Antibody variants against a TerB family protein

A largely helical surface, with stretches of loop and strand, is what this antibody Fv covers on its target, a TerB family tellurite resistance protein from Bacteroidota. Exposed aromatic and aliphatic side chains lie there among acidic ones. Every structure and binding outcome here is computed, and none is measured.

Target sequence: MRDRKEILKDIILINGDLSLLEKELSPYSWDVEESLIVLKGIDFVTLFKKSIEDKVTFESLVKWANLIECRDDIDFETDVLQEYIFEIANPEINGELTRERVNEIILDLEMKIERTE

Starting antibody: VH: EVQLVQSGAEVKKPGSSVKVSCKASGGTSSSFAFSWVRQAPGQGLEWMGVILLVSGFTDYAQKFQGRVTITADESTSTAYMELSSLRSEDTAVYYCARTIVTKKGTLIAYWGQGTLVTVSS VL: NFMLTQPHSVSESPGKTVTISCTRSSGSFGDYGVQWYQQRPGSAPTTVIYRNDQRPSGVPDRFSGSIDSSSNSASLTISGLKTEDEADYYCQSSESGSFSAVFGGGTKLTVL

The two are predicted to dock like this:
């Protein structure tokens, strides 16, 4: 049984099959006192570039966003990341994700990352 | 385009159980969550509980804890709510709701048409 | 635990503007603080505002939402009232980190 943080790191970047990673998390309690890992802007950009490179499908991004949106053990570095996750996780209310929109998000986050360095 | 279609109206005796189904059609295959909300005649909306399809995690309102069971069948895109030990005050319209659950709160994107459950002796 | 309080009823003439209030008893509204649902008689509710001021696709822009931190209240505003807007309106909120939904008692809007 792998360390919980290592499983969460793989989930954040979709380093593997999300269904198998989720099953691997199942022995761990859903509720935690404090988050164990923080999703950073750079993680988000790294993952979204994989999708532009066709290494990750948009269906997988939607599944990923749904998986992490409500978990106590994953926190978000900024409120803007939470807003993008909400957008991606909920296409029924926010519309379907497109390559154009993915590129817009990447550019926005890269600008924000550059500004804080 | 996304539709939530619920099972038909039911008439039940006190002390029995009811199981209401909610089938999602249209929309994406990556489902989020289903809540159940009821509305007694002439009354407001009352949240009963939620199931997160990704994990199977459930959470129930304290009032219904021990009497309500929410389940889902991913292969048929169907959620179920079972309420046991029925009383006359459980007479209500029961709504399923396609629910978005976040760390900051819960909101409902779509509602089913409702299922009237009448509990009478 | 908190409660949401709405006026029992409001009325206004077609073409005018109405505002429906929702006051939260404890804690503050946050970024996901208030949702608004419209329910016509005999029908299921539909979502008209989420996350304080966002409209789902297909909801007319004459529906708007706002928060007033000083009074710990939320408002649904409907401009250019139409007879089809006659319905019950519910606000809904939750606590941060909670899966539960708390509903207000509902407001009956009459368009005269």
């Amino acid at each position: 049984m792998r360390d919980r943080k290592e499983i969460l790191k793989d989930i954040i970047l979709i380093n593997g099959d999300l269904s198998l990673l989720e099953k691997e998390l199942s022995p761990y309690s859903w509720d935690v006192e404090e988050s164990l890992i923080v999703l950073k802007g750079i993680d988000f950009v790294t993952l979204f570039k994989k999708s532009i490179e066709d290494k990750v499908t948009f269906e997988s991004l939607v599944k990923w966003a749904n998986l992490i949106e409500c978990r106590d053990d994953i926190d978000f570095e900024t409120d803007v990341l939470q807003e993008y996750i909400f957008e991606i996780a909920n296409p029924e209310i926010n519309g379907e994700l497109t390559r154009e929109r993915v590129n817009e998000i990447i550019l926005d986050l890269e600008m924000k990352i550059e500004r804080t360095e | 385009e996304v539709q939530l279609v619920q099972s038909g109206a039911e008439v039940k005796k006190p002390g029995s159980s009811v199981k209401v189904s909610c089938k999602a059609s249209g929309g994406t295959s990556s489902s989020f969550a289903f809540s159940w909300v009821r509305q007694a005649p002439g009354q407001g909306l009352e949240w009963m509980g939620v199931i997160l399809l990704v994990s199977g995690f459930t959470d129930y309102a304290q009032k219904f804890q021990g009497r309500v069971t929410i389940t889902a069948d991913e292969s048929t895109s169907t959620a179920y709510m079972e309420l046991s030990s029925l009383r006359s005050e459980d007479t209500a319209v029961y709504y399923c709701a396609r629910t978005i659950v976040t760390k900051k709160g819960t909101l409902i994107a779509y509602w089913g048409q409702g299922t009237l459950v009448t509990v009478s002796s | 635990n908190f409660m949401l309080t709405q006026p029992h009823s409001v009325s206004e003439s077609p073409g005018k503007t109405v505002t429906i209030s929702c006051t939260r008893s404890s804690g503050s509204f946050g970024d996901y603080g208030v949702q608004w649902y419209q329910q016509r008689p005999g029908s299921a509710p539909t979502t008209v505002i989420y996350r304080n001021d966002q409209r789902p696709s297909g909801v007319p822009d004459r529906f708007s939402g706002s928060i007033d931190s000083s009074s710990n209240s939320a408002s649904l505003t409907i401009s250019g009232l139409k007879t089809e807007d006659e319905a019950d309106y519910y606000c809904q909120s939750s606590e941060s980190g909670s899966f539960s939904a708390v509903f207000g008692g509902g407001t009956k809007l009459t368009v005269l």

Numbering runs sequentially along each chain. Antibody residues are marked heavy or light, and all others belong to the target. Each trial modifies the reference, meaning the best design so far.

Is binding gained or reduced with S to K at heavy position 31? Reduced, the prediction says. The serine in CDR-H1 only grazes N66, and with lysine the antibody cannot be placed reliably. A long cation may sit poorly near K63, though that is an inference.

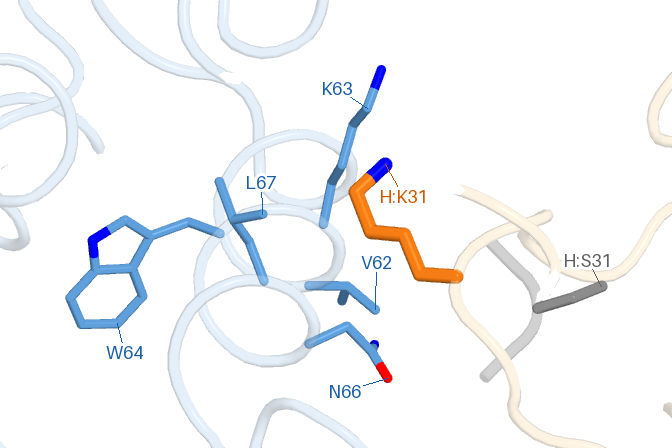
Heavy S to K at 31, overlaid on the earlier pose near K63 and N66, with the old side chain gray, the new orange and target residues blue. Each close-up shows one of several predicted models, with close polar atoms joined by dashes; only those that persist from model to model count as bonds in the text.

Compared with the reference, does binding improve with V to I at heavy position 54 and S to Y at heavy position 55? Yes, predicted binding improves greatly, and this becomes the reference. In CDR-H2, isoleucine trades valine's contact with E22 for K63 and L67. Where serine meets only W30, tyrosine lies against E22, W30 and L67 and hydrogen bonds to R71 and the L67 backbone. A ring with a polar tip seems suited to this mixed surface, although the two changes share the credit.

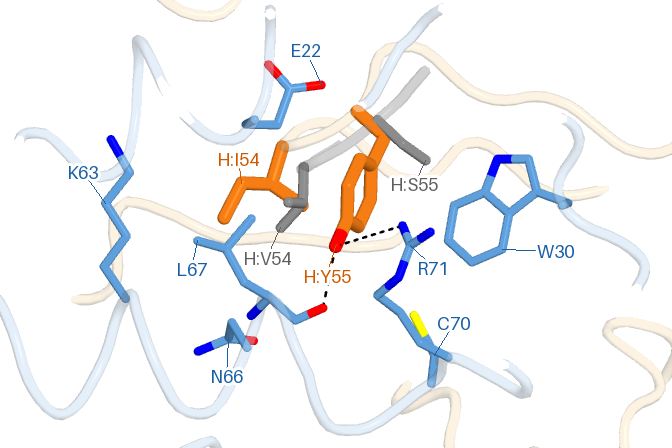
Heavy V to I at 54 and S to Y at 55, with E22, W30, K63, L67 and R71.

Would you expect T to M at heavy position 102, with R to Y at light position 51, to destabilise the complex? Yes, it is predicted to be greatly destabilised. The threonine rests on E69, while the arginine pairs with E83 and leans on F86. Tyrosine cannot keep that salt bridge, but the variant has no trustworthy structure, and either change could be responsible.

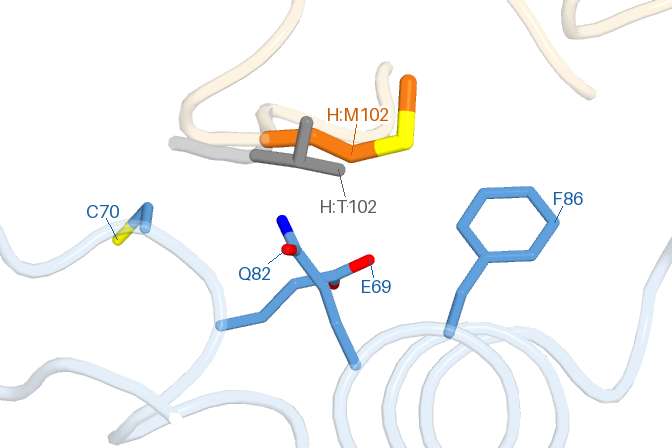
Heavy T to M at 102, with E69, C70, Q82 and F86.

Do Y to F at heavy position 55 and R to Y at heavy position 98 leave binding intact? No, they severely impair modelled binding. Phenylalanine touches W30 and R71 but lacks the hydroxyl for tyrosine's hydrogen bonds. At heavy 98, a salt bridge to E92 gives way to a glancing contact. Losing polar interactions at two sites plausibly explains the drop.

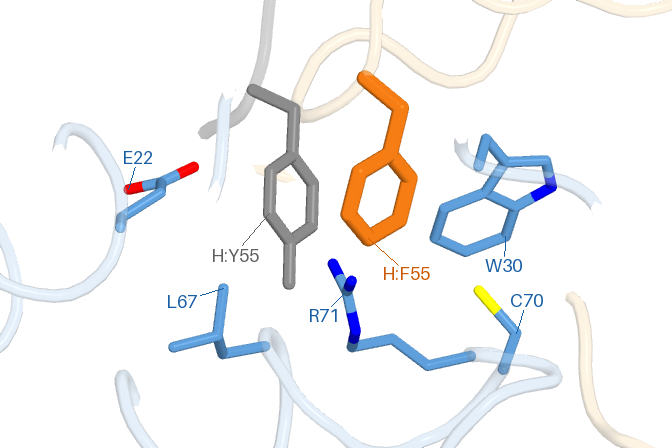
Heavy Y to F at 55, with W30, L67 and R71.

Does binding get worse or better with L to Y at heavy position 52 and A to L at heavy position 109? Much worse, by prediction. Heavy 52 leaves W30 for C70 and a hydrogen bond to the N66 backbone, while heavy 109 stays on I93. Light Y32 also loses F86. The added bulk may disturb the fit more than a new bond can repay.

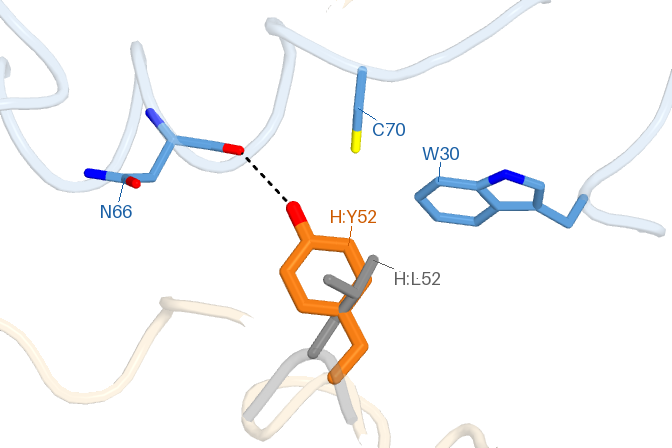
Heavy L to Y at 52, with W30, N66 and C70.

What happens to complex formation with F to W at heavy position 32 and Y to N at heavy position 55? It is predicted to be strongly disfavoured. The phenylalanine only brushes E92, whereas the tyrosine has broad contacts that asparagine is probably too short to replace. No dependable binding arrangement emerges, so the tryptophan may also contribute.

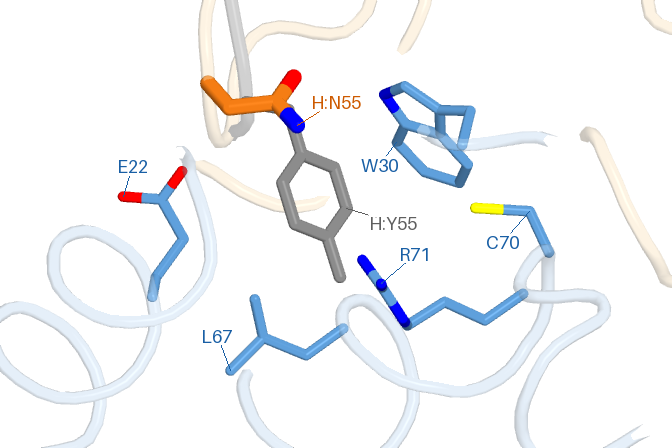
Heavy Y to N at 55, overlaid on the earlier pose, with W30, L67 and R71.

Is binding gained or reduced with Y to D at heavy position 55 alone? Sharply reduced in the prediction, which finds no convincing placement. Aspartate removes the ring that covers W30 and L67 and would bring negative charge near E22, both plausible costs.

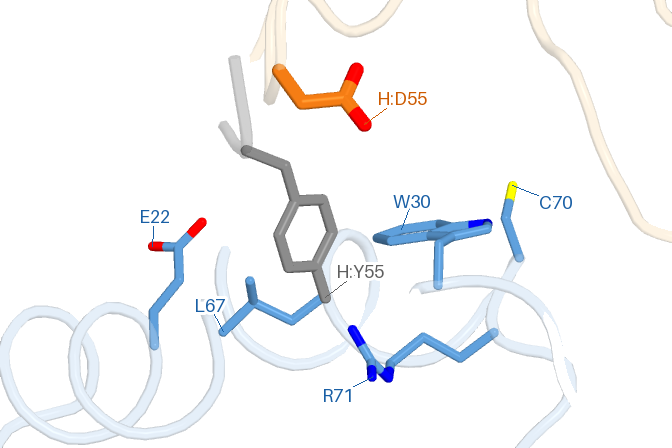
Heavy Y to D at 55, with E22, W30, L67 and R71.

Against the reference, does binding improve with R to H at light position 51 and F to I at light position 99? No, computed binding declines steeply. Histidine keeps the contact with F86 but loses the salt bridge to E83, and isoleucine fails to hold W30 as phenylalanine does. Heavy Y55 also loses packing against E22 and L67, suggesting a wider disturbance.

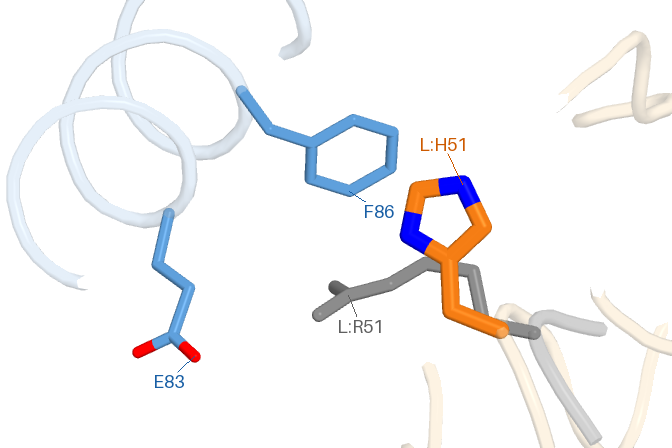
Light R to H at 51, with E83 and F86.

Would you expect S to L at heavy position 31 and F to M at light position 99 to destabilise the complex? No, it is predicted to be stabilised, and both changes carry forward. Leucine, like serine, only skims N66, and flexible methionine preserves the contact with W30. These contacts do little to explain the gain. It may arise elsewhere, as heavy Y55 adds packing against C70 and R71 and heavy R98 hydrogen bonds to N90.

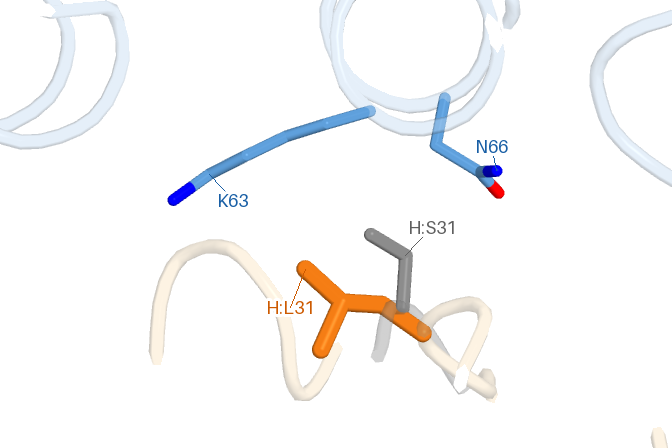
Heavy S to L at 31, with K63 and N66.

Do R to N at heavy position 98 and P to L at light position 56 leave binding intact? Yes, and they improve it in the model, giving a new reference. Asparagine gives up arginine's bonds to N90 and E92. Leucine in CDR-L2, however, reaches I93, where proline has no lasting contact. That hydrophobic pairing may outweigh the loss.

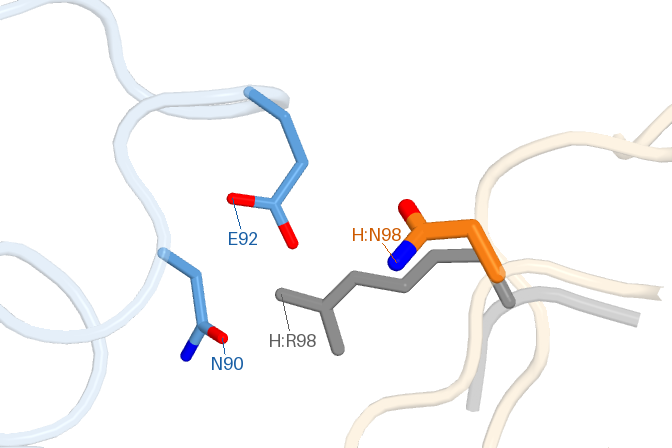
Heavy R to N at 98, with N90 and E92.

Does binding get worse or better with N to R at heavy position 98? Better, by prediction, and the arginine is kept. Asparagine scarcely reaches E92, whereas arginine restores the salt bridge and the hydrogen bond to N90. This single change shows that arginine is preferred here, and implies that light L56 drives the preceding gain.

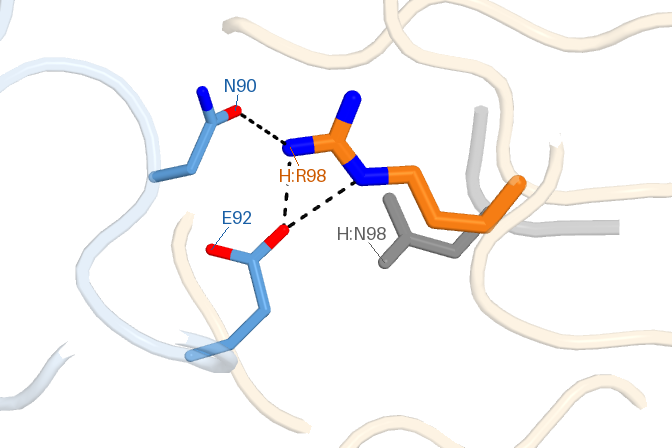
Heavy N to R at 98, with N90 and E92.

What would you predict for I to V at heavy position 100 with T to W at heavy position 102? Complex formation is computed to be strongly disfavoured. In CDR-H3, valine retains F86 and N90, and tryptophan keeps E69 while adding F86, so the local contacts do not explain it. Heavy R98 loses its bond to N90 and heavy Y55 its contact with C70, perhaps because the large ring shifts the fit.

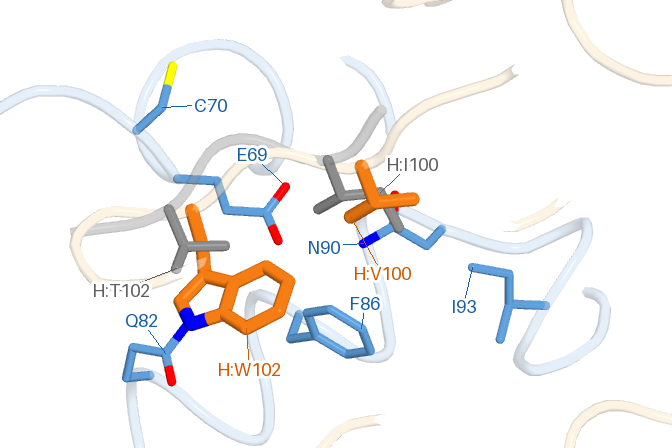
Heavy I to V at 100 and T to W at 102, with E69, F86 and N90.

Is binding gained or reduced with F to M at heavy position 57 and L to W at heavy position 107? Reduced, in the model. Methionine still meets W30, and tryptophan adds I93 to leucine's contact with F86. But light Y50 loses I93 and heavy I100 loses N90, so the larger residue may crowd its neighbours.

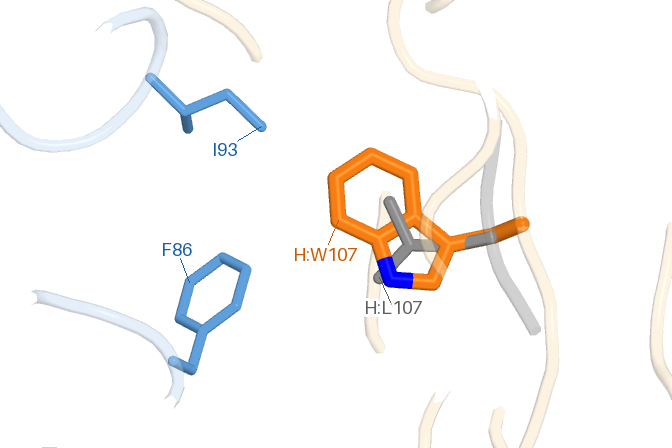
Heavy L to W at 107, with F86 and I93.

Does binding improve on the reference with Y to Q at heavy position 55 and F to Y at heavy position 57? No, predicted binding declines. Heavy 57 stays against W30. Glutamine still reaches E22, W30 and L67, but lacks tyrosine's hydrogen bonds and its packing against C70 and R71, a likely source of the loss.

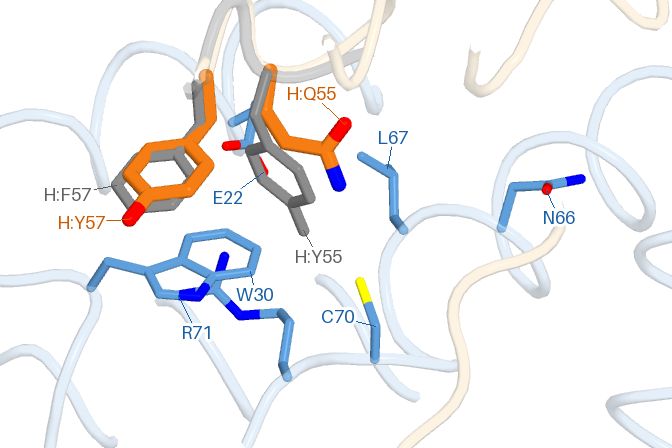
Heavy Y to Q at 55 and F to Y at 57, with W30, L67, C70 and R71.

The best design overall is the reference that regains heavy R98. It differs from the start by heavy L31, I54 and Y55 and light L56 and M99, and is predicted to bind far better, with a confidently modelled interface.

Its sequence: VH: EVQLVQSGAEVKKPGSSVKVSCKASGGTSSLFAFSWVRQAPGQGLEWMGVILLIYGFTDYAQKFQGRVTITADESTSTAYMELSSLRSEDTAVYYCARTIVTKKGTLIAYWGQGTLVTVSS VL: NFMLTQPHSVSESPGKTVTISCTRSSGSFGDYGVQWYQQRPGSAPTTVIYRNDQRLSGVPDRFSGSIDSSSNSASLTISGLKTEDEADYYCQSSESGSMSAVFGGGTKLTVL

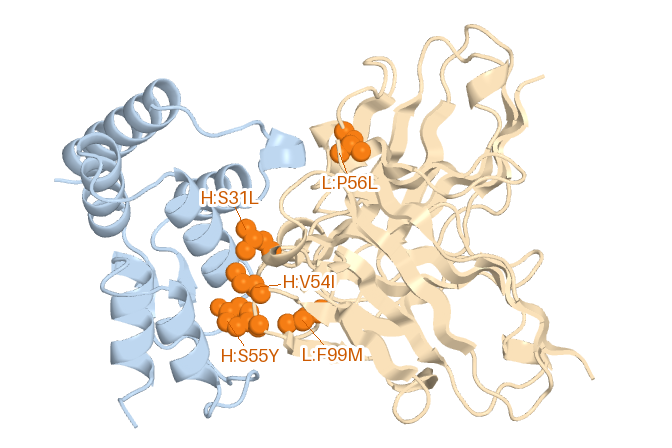
The whole final complex, with the target pale blue, the antibody pale orange and side chains that differ from the start as orange spheres.

What, then, does this target want? The predictions favour tyrosine at heavy 55, packing and hydrogen bonding among W30, L67 and R71, and arginine at heavy 98, facing N90 and E92. They favour hydrophobic cover for W30 from heavy L52, heavy F57 and light M99, for F86 from heavy I100 and heavy L107, and for I93 from light L56. Heavy K103 and heavy K104, never varied, supply backbone hydrogen bonds and a salt bridge to D79, respectively. The predictions disfavour lysine at heavy 31 and aspartate at heavy 55. Less certainly, since those changes come in pairs, they also disfavour replacing light R51 or adding bulk at heavy 52, 102, 107 and 109.